A phenylalanine on an acidic loop is the landmark of this site on a DUF1292 domain-containing protein. Beside it lies a sheet of strands, against which a helical minibinder of 82 residues is modelled. Every structure and effect described here comes from computation, not measurement.

Target: MQITTASLIVNPCDDEYDDMALLCCHSEDGELFSLTRFPDENEVEITIRDDKTHTVSSLKVTFSAERLLVEIDPADGNELDGHKVFEIHHSTSADELRDVEETLQIILENVGTYVSEIA

Starting binder: SIREWLRRFIRDLRRDLRRAGVDAENLINALFSIVDEAPESMSRRKLMLKVLRRMKIEIKLNPGAVIVESYYRRLFEALRAL

This is the structural model for those sequences.
């Protein structure tokens, strides 16, 4: 599944009333992609177009200045229209890339693999 | 039941959004679908978390979504009381 977005929007989990870590965006067509994590849970919820959602207990995320790549087990892809790879092309500003990376590390803690390609 | 409570919560949110002239019908439809399509085996906590996740996504994608944020905090506090 490939989508293009102007910017990745993040919310790190950082206060007593908001313990959800989140990354989200709209595609150019206005369709949703998101990753959400409550740090006390051992799972990440993926939401895609048409508000299809599925919770995974394992995933791999690779992040660069131009691309976010999300890979899930094939069995989980059955609940997300058969997609097991999500490629998000993004134009997130350079001064926000660190915030995105920090949020991804929180989202994936003890659940997934994070690979940084930020130079 | 938790499902009846959540349906009323979502109806109240929809009413307040409509009164404020905020078009959020995609959010409202998604929230009802979460509640209506949840398996009967899904725990109260997990159902409330699914609703919270979708509301937080909306808050982040629509800056100034004060009504949705108010309801989010209300539901989150209800979850903490479990």
């Amino acid at each position: 599944m490939q989508i293009t977005t102007a910017s990745l929007i993040v919310n790190p989990c950082d206060d007593e009333y908001d313990d959800m870590a989140l990354l989200c965006c709209h595609s150019e067509d206005g369709e949703l992609f998101s990753l959400t994590r409550f740090p006390d849970e051992n799972e990440v919820e993926i939401t895609i177009r048409d508000d299809k959602t599925h919770t995974v207990s394992s995933l791999k995320v690779t992040f660069s200045a131009e691309r976010l790549l999300v890979e899930i087990d094939p069995a989980d892809g059955n609940e997300l229209d058969g997609h097991k790879v999500f490629e998000i092309h993004h134009s997130t500003s350079a001064d926000e890339l660190r915030d995105v990376e920090e949020t991804l590390q929180i989202i994936l803690e003890n659940v997934g693999t994070y690979v940084s390609e930020i130079a | 039941s938790i499902r009846e409570w959540l349906r009323r919560f979502i109806r109240d949110l929809r009413r307040d959004l409509r009164r404020a002239g905020v078009d959020a019908e995609n959010l409202i439809n998604a929230l009802f679908s979460i509640v209506d399509e949840a398996p009967e085996s899904m725990s109260r906590r997990k159902l409330m978390l699914k609703v919270l996740r979708r509301m937080k996504i909306e808050i982040k994608l629509n800056p100034g979504a004060v009504i949705v944020e108010s309801y989010y905090r209300r539901l989150f506090e209800a979850l903490r009381a479990l």

Each variant mutates the binder and is compared with the incumbent, the best design so far.

Q: Binder Lys60, on helix 3, lies against the target's Ile9, Asn11 and Leu22. What does K60E do to predicted affinity?

A: Lowers it. Glu60 hydrogen-bonds to Asn11 and keeps Leu22 but leaves Ile9. A shorter, negative side chain probably suits this acidic target less well.

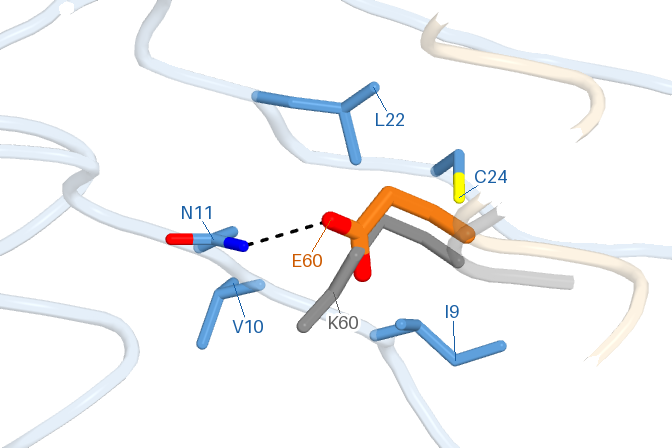
K60E near target Ile9, Asn11 and Leu22, with the old side chain gray, the new one orange and target residues blue. Only one of the repeated predictions is pictured each time, with dashes for its possible hydrogen bonds; the discussion ignores those that don't recur across predictions.

Q: Binder Leu49, on helix 3, rests on target Phe38 and Glu41. Does L49K improve predicted recognition?

A: Yes, greatly, and this variant becomes the incumbent. Lys49 keeps that packing and adds salt bridges to target Asp40 and Glu41. Its carbon chain apparently stands in for leucine while its charged tip complements the loop.

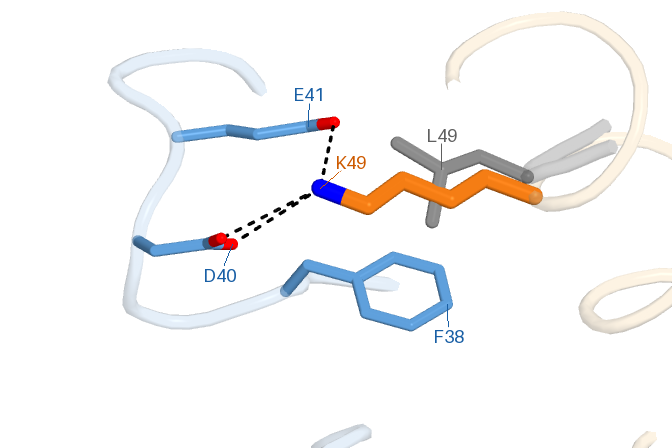
L49K beside target Phe38, Asp40 and Glu41.

Q: On helix 3, binder Lys50 pairs with target Glu45 and hydrogen-bonds to Thr53, while binder Leu61 covers target Cys24, Cys25 and His26. Are K50L and L61Q likely to reinforce the interaction?

A: No, it is predicted to be badly undermined. Leu50 only grazes Thr53, and Gln61 finds no lasting contact. The lost salt bridge, the lost nonpolar packing or both could be responsible.

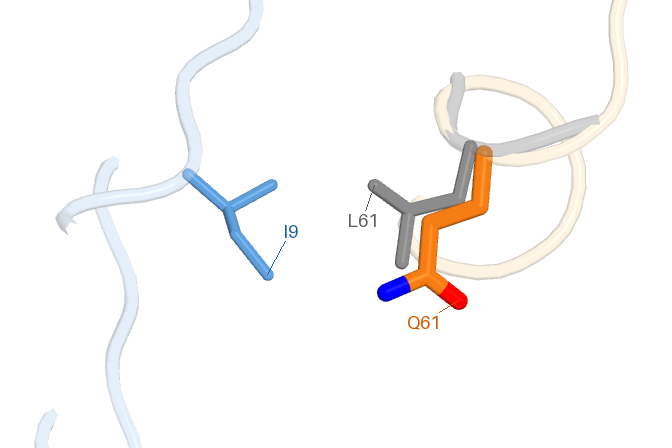
L61Q with target Ile9, the old binder overlaid on the new pose.

Q: Neither binder Ser1, at the chain's start, nor Ile34, on helix 2, steadily touches the target. Does the S1G, I34R variant represent an improvement?

A: Yes, predicted binding improves, and both mutations carry forward. Arg34 bridges to target Glu45 and Asp51, hydrogen-bonds to Thr47 and lies against Thr53. Gly1 still touches nothing, so arginine is the likelier cause, though it is not tested alone.

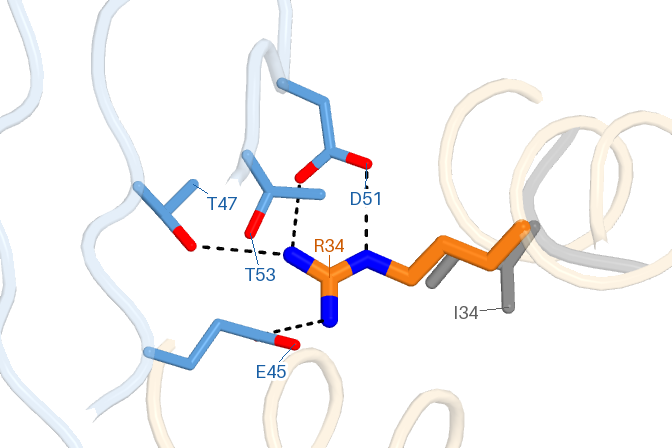
I34R with target Glu45, Thr47, Asp51 and Thr53.

Q: Binder Arg53, on helix 3, contacts target Met20, Thr36, Phe38 and Glu45, hydrogen-bonds to Thr36 and pairs with Glu41. If R53K were adopted, would it be worth keeping?

A: Not especially; predicted binding barely changes, and the incumbent stays. Lys53 preserves the packing and salt bridge, suggesting that the lost hydrogen bonds to Thr36 are dispensable.

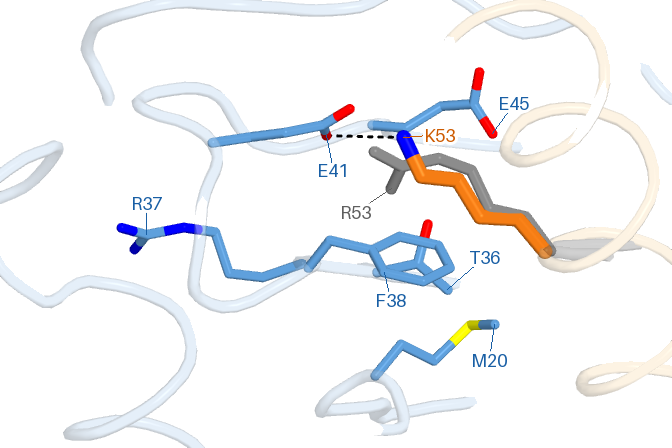
R53K among target Met20, Thr36, Phe38, Glu41 and Glu45.

Q: One helical turn beyond that arginine, binder Ile57 sits on target Leu32, Ser34 and Thr36. What do R53D and I57L do to predicted affinity?

A: Lower it sharply. Asp53 holds only Thr36 and puts negative charge near target Glu45, while Leu57 shifts to Cys24 and Leu32. Repulsion is plausible, but the leucine may share the blame.

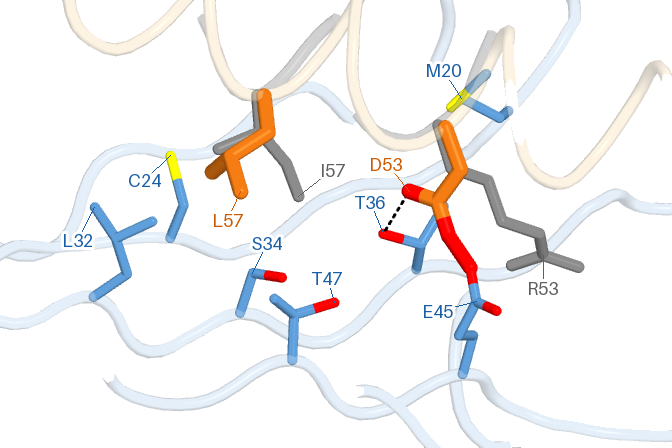
R53D and I57L with target Met20, Cys24, Leu32, Ser34, Thr36 and Glu45.

Q: Binder Lys49 bridges to target Asp40 and Glu41; binder Lys56, also on helix 3, pairs with target Asp19 and lies on Met20 and Leu22. Do K49Y and K56Y improve predicted recognition?

A: No, it worsens greatly. Tyr49 still rests on Phe38 and Glu41, and Tyr56 adds target Tyr17 and a hydrogen bond to Asn11. Aromatic packing seemingly cannot replace the lysines' salt bridges.

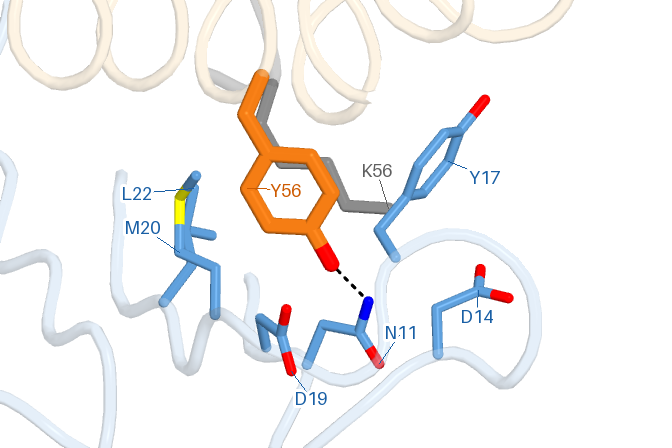
K56Y with target Asn11, Tyr17, Asp19, Met20 and Leu22.

Q: Binder Ala30, on helix 2, touches target Asp51, and binder Lys46, on helix 3, pairs with target Glu43. Are A30K and K46D likely to reinforce the interaction?

A: No, it is predicted to stay much as it is, and neither is kept. Lys30 meets Asp50 and Asp51 without a salt bridge; Asp46 loses its partner and sits near Glu41. These positions may be tolerant, or the effects may cancel.

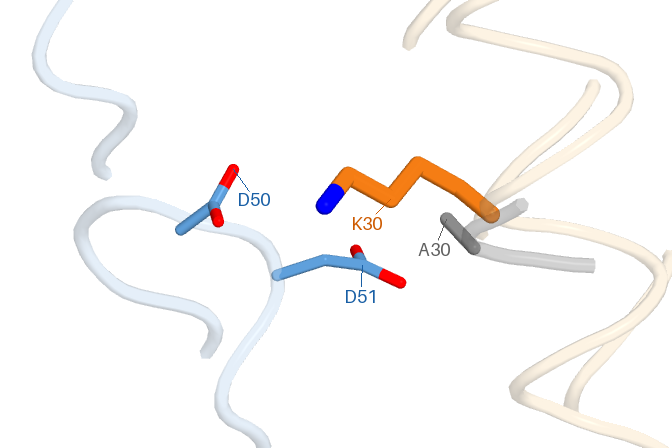
A30K beside target Asp50 and Asp51.

Q: Binder Lys56 and helix 4's Tyr72 both engage target Asp19 and Met20. Does the K56P, Y72L variant represent an improvement?

A: No, a predicted regression. Pro56 retains only Met20, and Leu72 has no stable contact. Losing Asp19 may matter, and proline could also strain helix 3.

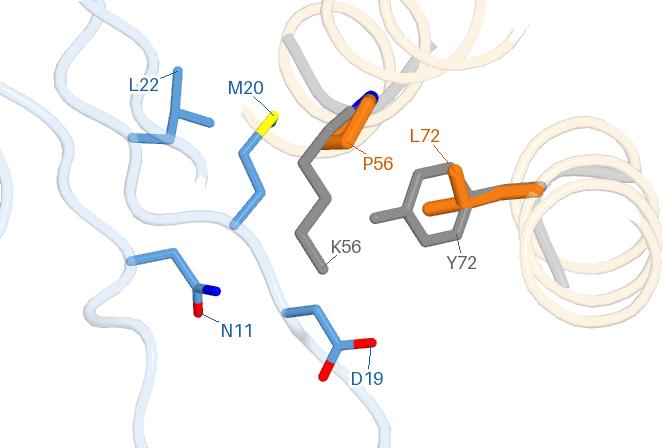
K56P and Y72L near target Asp19, Met20 and Leu22.

Q: On helix 3, binder Lys49 pairs with the acidic loop and binder Arg54 with target Asp51. If K49Q and R54M were adopted, would they be worth keeping?

A: No, predicted binding declines steeply. Gln49 keeps Phe38 and hydrogen-bonds to Asp40, while Met54 merely brushes Asp50. Removing positive charge probably hurts, though each mutation's share is unknown.

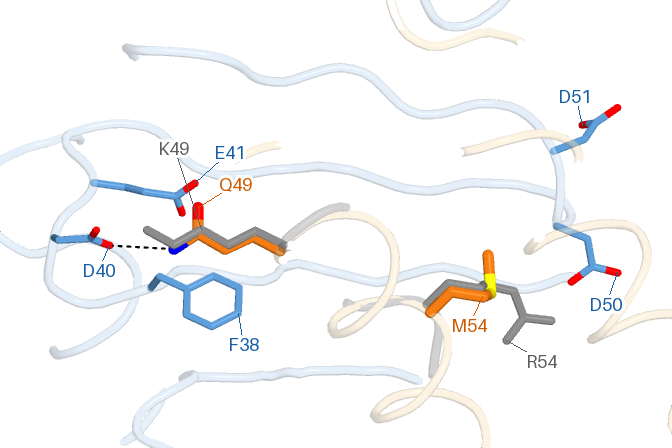
K49Q and R54M with target Phe38, Asp40, Glu41, Asp50 and Asp51.

Q: Binder Arg34 bridges to target Glu45 and Asp51, and binder Lys49 to target Asp40 and Glu41. What do R34I and K49L, which restore the starting residues, do to predicted affinity?

A: Lower it greatly. Ile34 loses touch with the target, and Leu49 packs without salt bridges. This supports the inference that these charges drive the earlier gains.

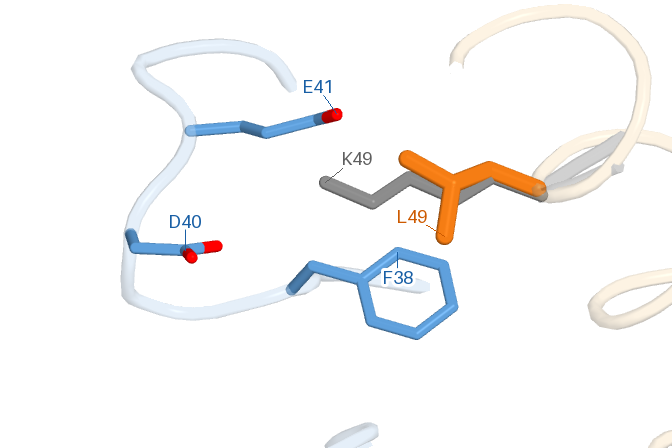
K49L against target Phe38, Asp40 and Glu41.

Q: Binder Ala30 touches target Asp51, and binder Lys49 lies across target Phe38 toward Asp40 and Glu41. Do A30K and K49F improve predicted recognition?

A: No, it falls markedly. Lys30 stays on Asp51; Phe49 contacts Phe38 and Glu41 but cannot form salt bridges. Since A30K also appears in a neutral variant, suspicion falls mainly on the phenylalanine.

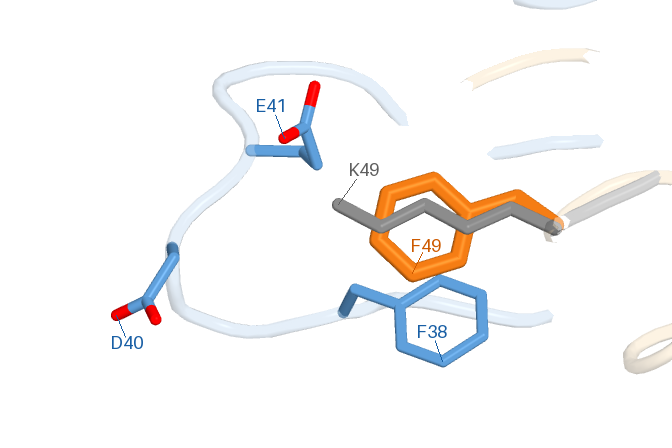
K49F next to target Phe38, Asp40 and Glu41.

Q: Binder Arg53 spans target Met20, Thr36, Phe38, Glu41 and Glu45, and binder Phe76, on helix 4, rests on target Asp18 and Asp19. Are R53K and F76M likely to reinforce the interaction?

A: Yes, it is predicted to be reinforced, giving a new incumbent. Lys53 keeps the packing and the Glu41 bridge, Met76 moves onto Phe38, and binder Lys49 gives up Glu41. R53K alone is neutral, so F76M probably helps, alone or with it, by finding a nonpolar partner.

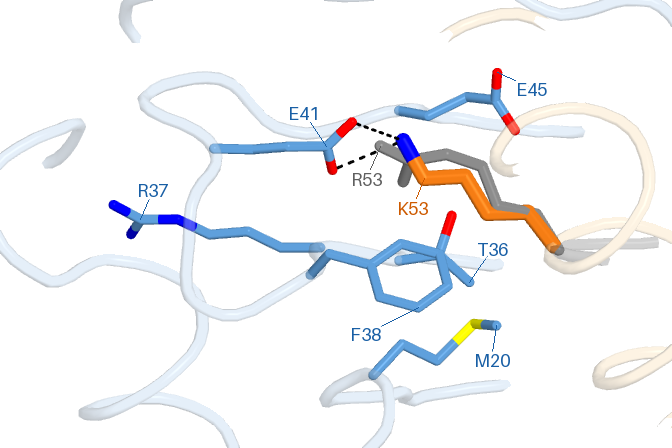
R53K with target Met20, Thr36, Phe38, Glu41 and Glu45.

Q: Binder Lys49 and Leu52, both on helix 3, lean on target Phe38, and the lysine pairs with Asp40. Does the K49E, L52I variant represent an improvement?

A: No, predicted binding regresses. Glu49 keeps Phe38 but brings like charge near Glu41, while Ile52 only skims Met20 and Phe38. Repulsion and looser packing may both contribute.

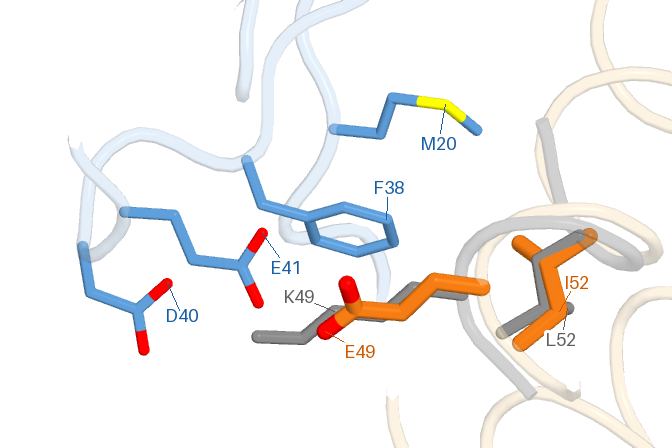
K49E and L52I with target Met20, Phe38, Asp40 and Glu41.

Q: Binder Ile57 now lies on target Ser34, Thr36 and Thr47. If I57S were adopted, would it be worth keeping?

A: No, predicted binding declines. Ser57 makes only glancing contact with Leu22, Leu32 and Ser34, and is probably too small and polar to cover the sheet.

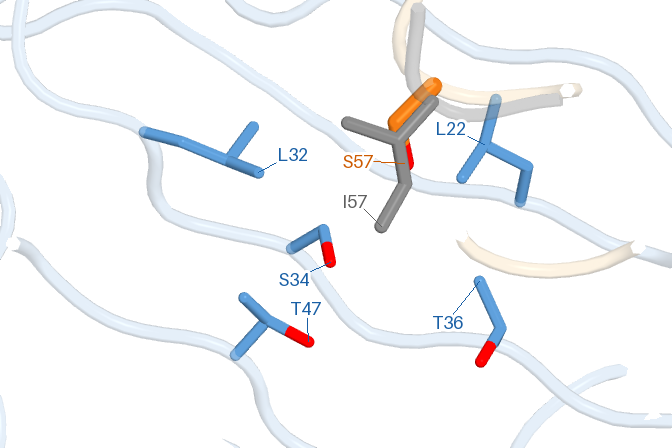
I57S over target Leu22, Leu32, Ser34, Thr36 and Thr47.

Q: What does I57R, replacing the same isoleucine over target Ser34, Thr36 and Thr47, do to predicted affinity?

A: Lowers it sharply. Arg57 leaves those residues for Cys24, Leu32 and a salt bridge with Asp51, while binder Arg34 loses Glu45 and Thr47. The new charge apparently cannot make up for isoleucine's fit.

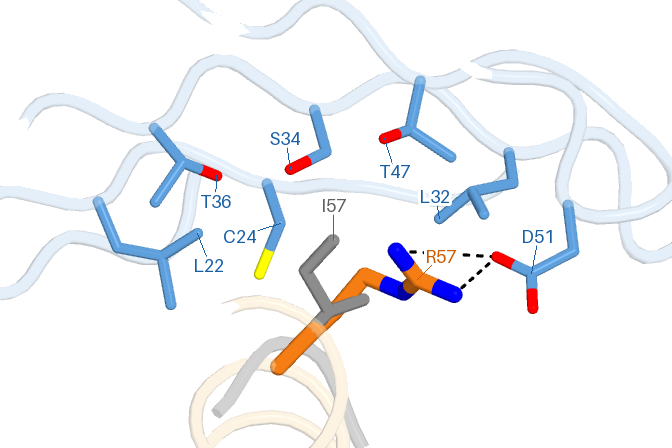
I57R with target Cys24, Leu32, Ser34, Thr36, Thr47 and Asp51.

The best design carries S1G, I34R, L49K, R53K and F76M. Its interface is modelled with confidence, and it is predicted to bind far better than the starting design.

Final binder: GIREWLRRFIRDLRRDLRRAGVDAENLINALFSRVDEAPESMSRRKLMKKVLKRMKIEIKLNPGAVIVESYYRRLMEALRAL

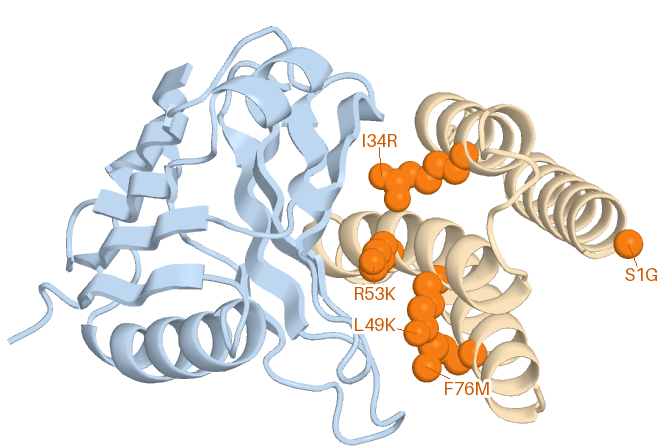
The final complex, with the target pale blue, the binder pale orange and side chains that differ from the start as orange spheres.

The predictions favor long, positive side chains facing this target's acids: lysine at binder position 49 by target Phe38 and Asp40, arginine at 34 between target Glu45 and Asp51, and lysine or arginine at 53 near target Glu41. Binder Lys60 is preferred to glutamate. Binder Lys50, Arg54 and Lys56 also look worth keeping, though they are only changed alongside other mutations.

Between the charges, the predictions favor fitted nonpolar packing: binder Ile57 on the sheet and, less certainly, Leu52 and Met76 on target Phe38, Leu61 on target Cys24 to His26, and Tyr72 on target Met20. They argue against acids at binder positions 49, 53 and 60, uncharged residues at 49, and serine or arginine at 57.